A binder for this site on small ribosomal subunit protein uS11, from Phytoplasma mali, faces a mixed chemical problem. A tryptophan and several aliphatic side chains lie among threonines, serines, backbone polar groups and a charged lysine, so covering the oily parts also means taking water away from groups that need hydrogen-bond partners.

Target sequence: MFMIKKKKNKNKFKKNINLGIAHIHTTFNNTILTITDLQGNTITWSSAGSLGFKGSRKSTPFAAQIASSTAAKAALEHGMLKVEVFIKGPGAGREASIRSLQASGLEITSIRDVTTVPHNGCRPPKRPRG

Starting nanobody, a VHH of 124 residues: QVQLQESGGGLVQPGSSLRLSCAASGFDIEDYFIHWVRQAPGKGPEWVSSINVAFGITNYATSVKGRFSISRDNPSKTLYLQMNSLRPEDSAVYYCARARPGYLAGSPDAFDYRGQGTQVTVSS

Predicted complex (target, then binder):
Amino acid sequence: MFMIKKKKNKNKFKKNINLGIAHIHTTFNNTILTITDLQGNTITWSSAGSLGFKGSRKSTPFAAQIASSTAAKAALEHGMLKVEVFIKGPGAGREASIRSLQASGLEITSIRDVTTVPHNGCRPPKRPRG
Amino acid sequence: QVQLQESGGGLVQPGSSLRLSCAASGFDIEDYFIHWVRQAPGKGPEWVSSINVAFGITNYATSVKGRFSISRDNPSKTLYLQMNSLRPEDSAVYYCARARPGYLAGSPDAFDYRGQGTQVTVSS
Repeated sequence: MFMIKKKKNKNKFKKNINLGIAHIHTTFNNTILTITDLQGNTITWSSAGSLGFKGSRKSTPFAAQIASSTAAKAALEHGMLKVEVFIKGPGAGREASIRSLQASGLEITSIRDVTTVPHNGCRPPKRPRG
Repeated sequence: QVQLQESGGGLVQPGSSLRLSCAASGFDIEDYFIHWVRQAPGKGPEWVSSINVAFGITNYATSVKGRFSISRDNPSKTLYLQMNSLRPEDSAVYYCARARPGYLAGSPDAFDYRGQGTQVTVSS
């Protein structure tokens, strides 16, 4: 195993990372949890598939729970206390992920669904009118 | 059973382009962040780029942003690093490496597998 960065003195440098962003990305095939600082730099991550779940089990609430707790524990070790939650995508694991972050000890300060539009609306774009 | 194999390196002139390949086997690359890391002789390793292929999340080191592009071909389990406008300072052995879930970025245990590397030499 090799390091790609110089090791930091964690105690002397870590003062501004008590609030971060938990990005919950779900699909019908997987759940990926990424925890970043407020600037978007990745602090830690996990996914259902990387933890051994296979096939449709990667998108279950249980897999989401395990992926979320794995990432949350690492973030807590980094000194993070609070997260804003950004959720993207469909899937049965959305609520389980949020509950798991909280149960692991992170305080959730807000929850935002950032799933991009359009989700295929039934109506065409509004026409200009006079 | 997890394997990563880099290819596509070579000797080129400054300003040239190369495309590196990373062939992955034994795991589903959609489940992971995969990184390119490079190491010049006598230097420590330097992070270059990362991708999570399932969600299209890409990141680049400041030294390569705008010149390098990471991409993927999931059916063949292959990742690519397109390197344009190459400079002598880009000369290094390039490795692809799999990120370990649940570990802090920058820690000594952040990667669990890498390939053997492919040499890129940029000289006039």

Nothing here is measured: all structures and binding effects are computational predictions. Numbering is sequential along each chain and follows no antibody scheme.

In the starting model, the binder's Y32 and F33 in CDR1, with A99 and P101 in CDR3, gather around target W45. The CDR3 backbone hydrogen-bonds to the target strand from I43 to W45, while binder L104 rests against the target's helical A74 and H78. Binder D28 and D31 form salt bridges with target K58, and F55 in CDR2 covers target H25, T27 and I32. Each new design applies script-chosen replacements to the best design so far and is compared with it.

With D to N at position 31 and P to L at position 101, the first design is predicted to be a far weaker binder than the start. The model cannot place it reliably, so only the old contacts offer clues. Asparagine lacks the charge that binder D31 offers target K58, and leucine lacks the rigid ring that binder P101 sets against target W45. Either loss could matter, and neither replacement is kept.

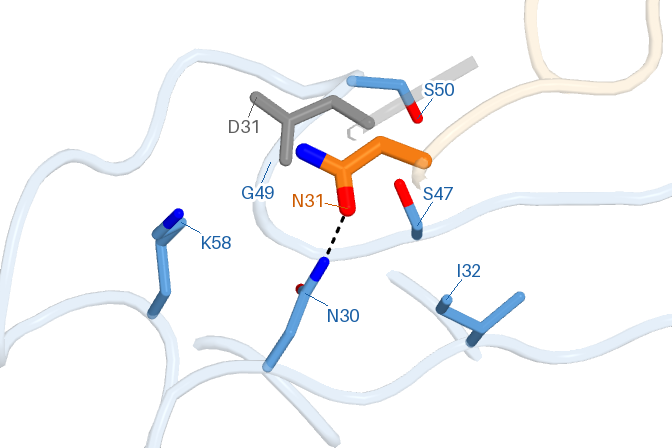
D to N at binder position 31 near target N30, S47 and K58, with the old side chain gray, the new one orange and target residues blue. Here and below, any dashes link polar atoms that lie close in one sampled model; the discussion ignores those that don't recur across predictions.

What Y to F at position 32 and I to H at position 57 do is boost predicted binding. Binder F32 lies against target W45 and S50 just as the tyrosine does, suggesting that the ring is enough without its hydroxyl. In CDR2, H57 grazes target H25, where isoleucine has no lasting contact. These small differences do not clearly explain the gain, but both replacements carry forward.

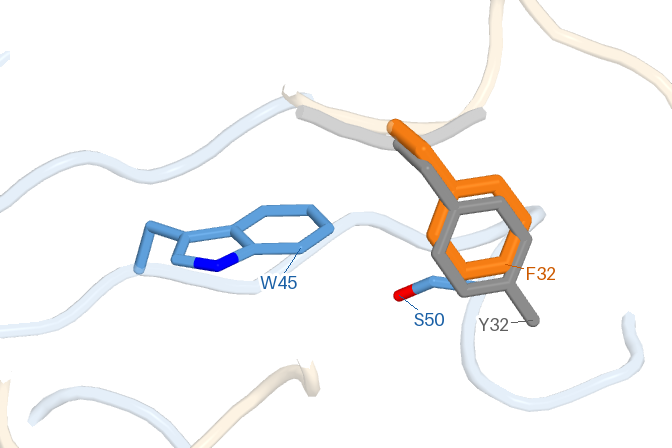
Y to F at binder position 32, beside target W45 and S50.

As for A to G at position 99, L to I at position 104 and S to Y at position 107, this design is expected to bind more tightly. All three lie in CDR3. G99 gives up most of alanine's contact with target W45, I104 stays against target A74 and H78, and position 107 exchanges faint contact with target F2 and I4 for faint contact with H78. Elsewhere, binder N59 gains a hydrogen bond to the backbone of target G40. The loops may be settling better, though no single replacement can take the credit. This becomes the best design so far.

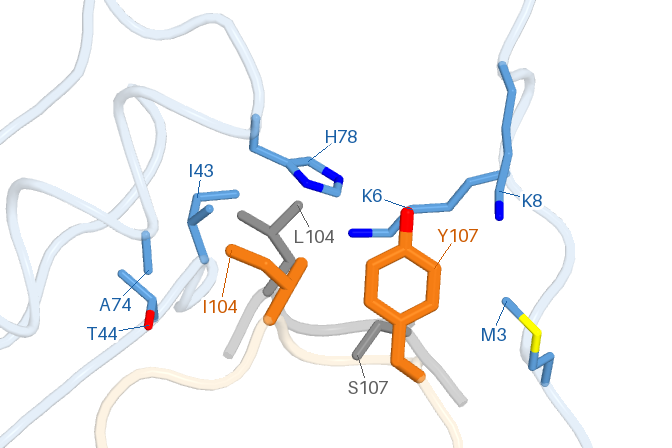
L to I at binder position 104 and S to Y at position 107, with target I43, A74 and H78.

The variant with A to P at position 54, Y to Q at position 103 and G to A at position 106 is a much weaker binder in the model. Binder P54 makes fuller contact with target I32, but its neighbour F55 loses target T27. In CDR3, Q103 keeps the backbone hydrogen bond to target T44, and A106, like the glycine, finds no steady partner. The contacts hardly account for so large a drop; altered loop shape is one possibility. The design is set aside.

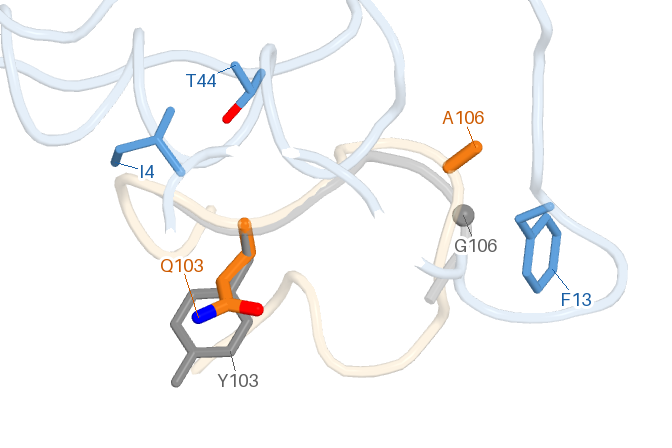
Y to Q at binder position 103 and G to A at position 106, with target I4, F13 and T44.

The computed effect of N to Y at position 52 and I to A at position 104 is to reduce binding sharply. In CDR2, N52 only skims target I32 and T34, whereas tyrosine presses on I32 and W45. The short binder A104 meets target I43 instead of A74 and H78. The nanobody shifts, its F55 leaves target T27 and I32, and its Y103 loses the bond to target T44. Added bulk in one loop and lost reach in another may together unseat it. Neither replacement stays.

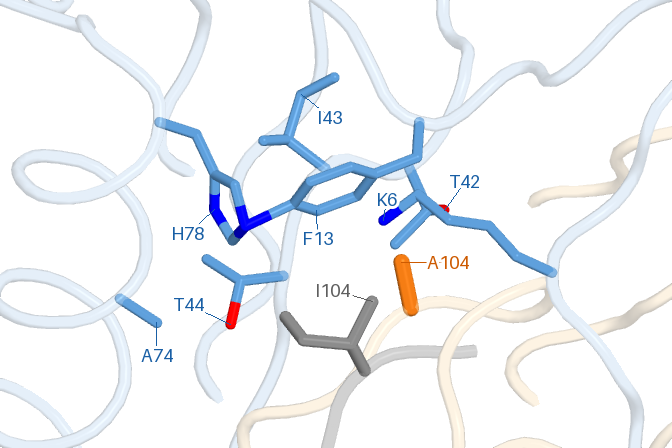
I to A at binder position 104, near target I43, A74 and H78.

Given F to T at position 32, F to V at position 33 and I to L at position 104, the nanobody is predicted to bind far more loosely. Binder T32 scarcely reaches target W45, while V33 keeps W45 but loses the phenylalanine's contacts with target T34 and T42. The salt bridge from binder D31 to target K58 also goes, and new CDR2 contacts do not compensate. Binder L104 touches the same residues as isoleucine, so the missing CDR1 rings are the likelier cause. The design is dropped.

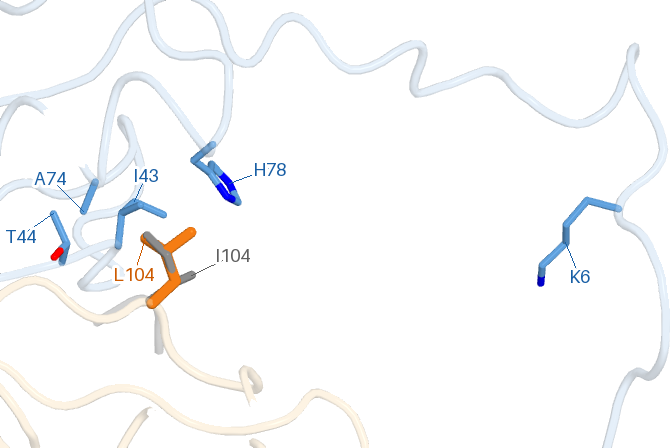
I to L at binder position 104, beside target A74 and H78.

A design carrying D to S at position 31, F to Y at position 32 and N to F at position 52 is computed to be a far weaker binder. Its S31 preserves the hydrogen bonds to target N30 and S47 but cannot form the salt bridge with K58. Binder Y32 adds a hydrogen bond to the backbone of target S50, and binder F52 leans on target I32 and W45. Meanwhile, binder F55 and N59 lose target T27 and G40 respectively. Lost charge and crowding in CDR2 plausibly outweigh the additions, and none of the replacements is retained.

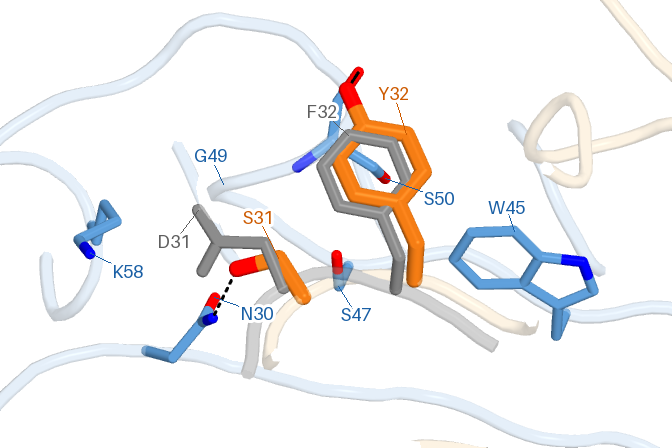
D to S at binder position 31 and F to Y at position 32, with target N30, W45, S50 and K58.

What F to S at position 55 and N to V at position 59 do is greatly reduce modelled binding. In place of a ring spanning target H25, T27 and I32, serine offers only a light touch on H25. Valine's side chain cannot reproduce the hydrogen bonds from binder N59 to target G40 and T42. The pose moves and binder I104 loses target A74, which suggests that CDR2 helps position the rest of the interface. The best design so far is unchanged.

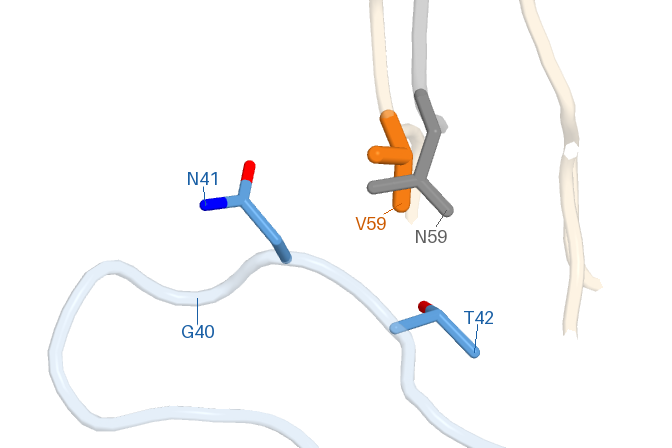
N to V at binder position 59, near target G40, N41 and T42.

With F to L at position 55 and A to V at position 105, the prediction is tighter binding. Binder L55 still covers target H25 and I32, though no longer T27, so a nonaromatic hydrophobic side chain seems sufficient. Binder V105 keeps alanine's main-chain hydrogen bond with target I43. Valine favours extended backbones and may steady that pairing. The contacts alone do not explain the gain, since binder F33 also loses target T34 and binder N59 its bond to target G40. Both replacements enter the best design so far.

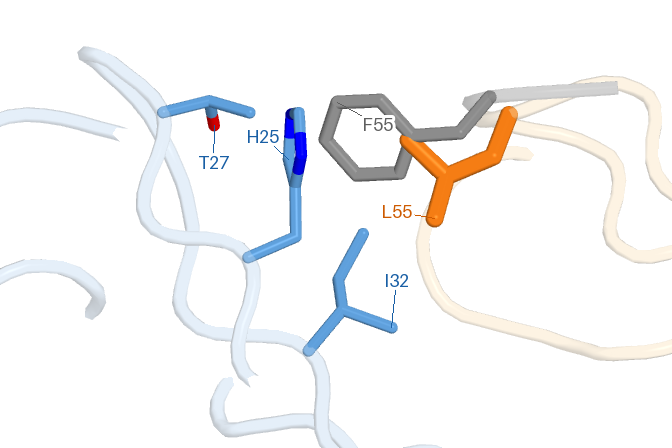
F to L at binder position 55, beside target H25, T27 and I32.

As a variant of that design, D to E at position 28 with G to Y at position 99 is expected to be a much weaker binder. E28 in CDR1 keeps the negative charge yet loses the salt bridge to target K58, so side-chain length appears to matter too. Binder Y99 makes more contact with target W45 than glycine does, but may crowd a residue already well surrounded. Both replacements are discarded.

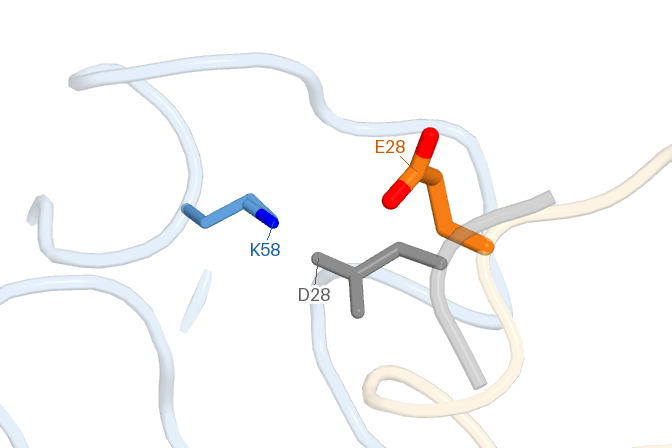
D to E at binder position 28, with target K58.

The combined effect of H to T at position 57 and N to Y at position 59 is to leave predicted binding about as it was. In the best design so far, H57 hydrogen-bonds to the backbone of target G40, and N59 to the backbone and side chain of target T42. Those bonds disappear, with T57 making no stable contact and Y59 lying against T42. Surface covered by the ring may offset the lost polar contacts. With no clear gain, the binder keeps H57 and N59.

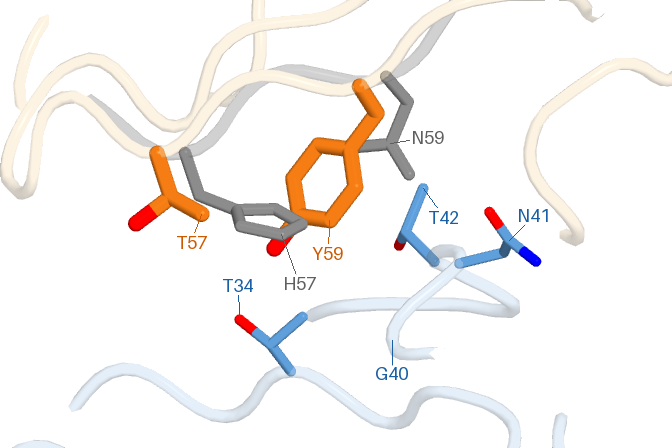
H to T at binder position 57 and N to Y at position 59, near target G40, N41 and T42.

For P to L at position 101 and Y to N at position 103, the model gives far looser binding. Binder P101 contacts target W45, S46, S50 and L51; leucine keeps only S46 and reaches toward T70. Binder N103 loses the backbone bond to target T44, G102 trades its main-chain pairing with target W45 for a bond to T44, and I104 leaves target A74. CDR3 appears to lose its alignment along the strand, and the design is not kept.

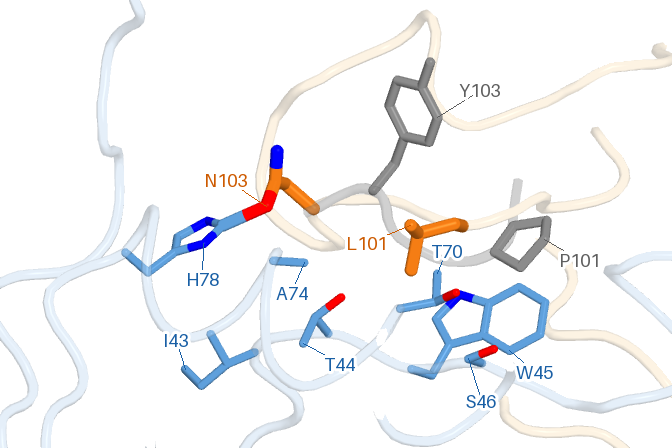
P to L at binder position 101 and Y to N at position 103, with target T44, W45, S46 and T70.

The design with G to N at position 102, V to I at position 105 and Y to I at position 107 is predicted to be a weaker binder. The main-chain bonds at 102 and 105 survive, and the larger side chains add contacts, N102 with target T70 and I105 with target T42 and I43. However, binder I104 loses target A74, and I107 lacks tyrosine's glancing contact with target H78. Extra bulk may ease the loop away from the helix. These replacements are left behind.

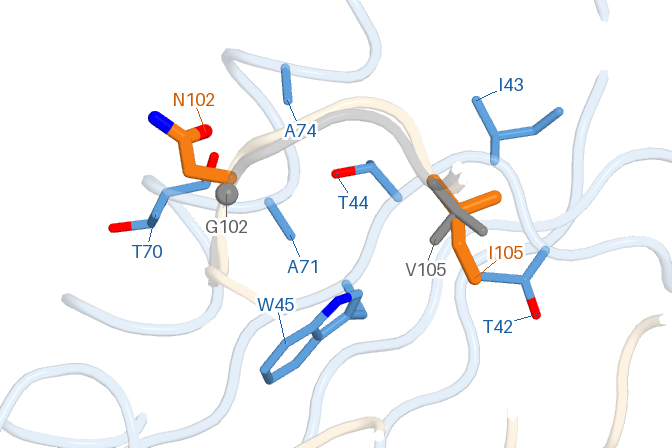
G to N at binder position 102 and V to I at position 105, with target T42, I43, W45 and T70.

What P to M at position 101 and Y to R at position 107 do is cut computed binding severely. Binder M101 touches the same target residues as proline, and R107 gives up only a faint contact with target H78, so the contacts leave the drop unexplained. Proline's restraint on the backbone may be what is missing, although the arginine could also contribute. Neither carries forward.

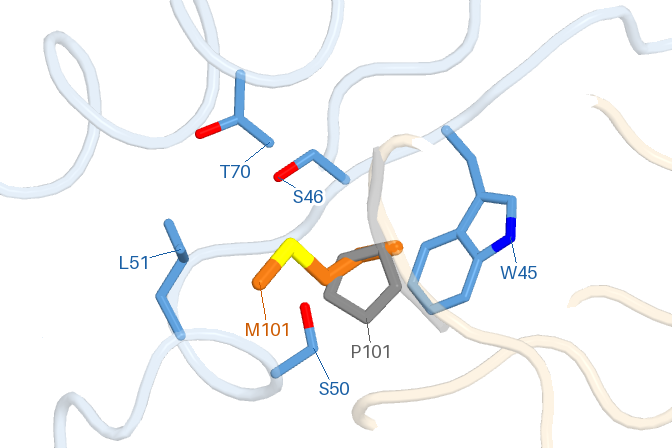
P to M at binder position 101, among target W45, S46, S50 and L51.

Turning to N to L at position 52 and G to L at position 102, the nanobody is expected to bind much more loosely. Its L52 sits more fully on target I32 than asparagine does, and its L102 reaches target T70 and A74 while keeping the main-chain bond to W45. Yet the binder moves, so that its L55 loses target I32, N59 the backbone of target T42, and Y103 its bond to target T44. Filling these spaces seems to displace existing contacts, and the design is set aside.

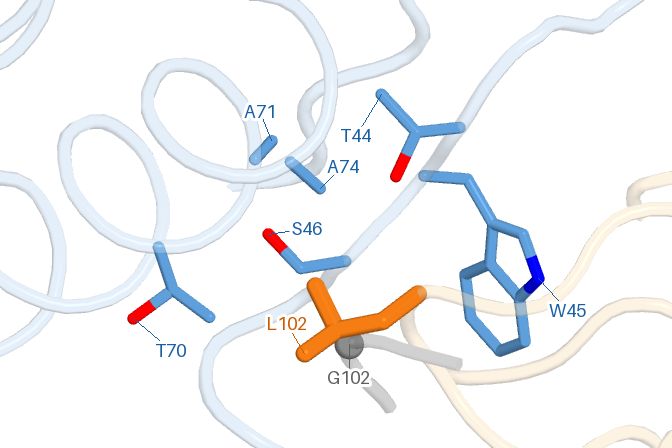
G to L at binder position 102, near target W45, T70 and A74.

With F to Y at position 32, L to K at position 55 and H to T at position 57, the design is a far weaker binder by prediction. No dependable pose emerges, so its contacts are unknown. Binder Y32 and T57 each occur in earlier designs that dock, which casts suspicion on K55: it puts a charge where leucine covers target H25 and I32. That remains an inference, and all three replacements are dropped.

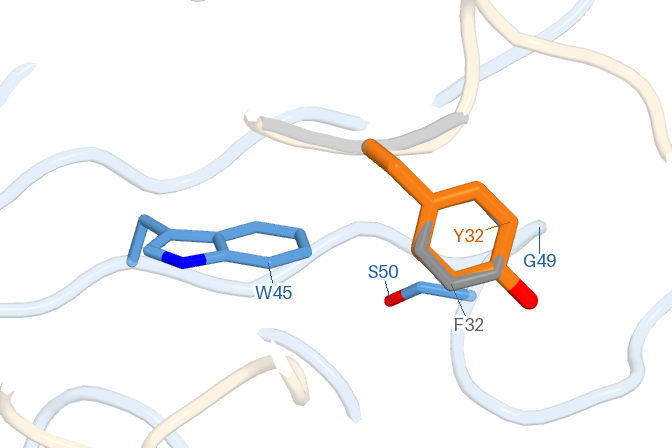
F to Y at binder position 32, with the variant laid onto the earlier design's pose beside target W45, G49 and S50.

The modelled effect of F to T at position 32 and G to S at position 99 is to reduce binding greatly. Binder T32 still meets target W45 but loses S50. Binder S99, unlike glycine, both rests on and hydrogen-bonds to target W45. Both designs with threonine at 32 fare badly, consistent with a need for the ring, though serine may also intrude where glycine leaves room. Neither replacement is adopted.

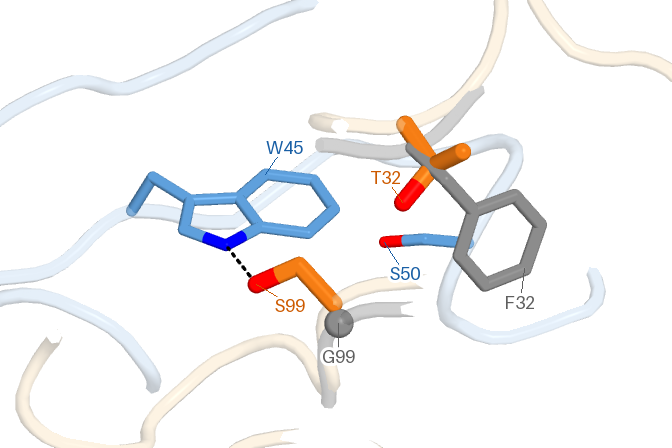
F to T at binder position 32 and G to S at position 99, beside target W45 and S50.

The best design overall differs from the start by F32, L55, H57, G99, I104, V105 and Y107. It is predicted to bind far better than the starting nanobody, and its interface is modelled with confidence.

Final sequence: QVQLQESGGGLVQPGSSLRLSCAASGFDIEDFFIHWVRQAPGKGPEWVSSINVALGHTNYATSVKGRFSISRDNPSKTLYLQMNSLRPEDSAVYYCARGRPGYIVGYPDAFDYRGQGTQVTVSS

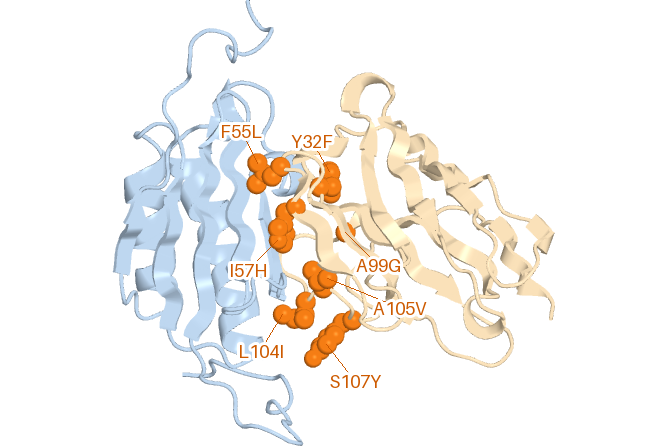
The whole final complex, with the target pale blue, the binder pale orange and the side chains that differ from the start as orange spheres.

Because the replacements come in groups, preferences at single positions are inferences. The predictions favour a binder that surrounds target W45 with phenylalanines at 32 and 33 and proline at 101, leaving glycine at 99. They favour a CDR3 that follows the target strand from I43 to W45 through the backbone of its G102, Y103 and V105, with a branched hydrophobic residue at 104 reaching target A74 and H78. Around this core, aspartates at binder positions 28 and 31 suit target K58, and a hydrophobic side chain such as leucine at 55 suits target H25 and I32. Binder H57 and N59 supply hydrogen bonds to target G40 and T42, though threonine and tyrosine together do about as well. The predictions argue against shrinking the CDR1 rings, altering the aspartates, replacing P101, putting small polar or charged residues at 55, or trading Y103 for an amide. They also disfavour added bulk at 52, 99 and 102, even where it creates new contacts.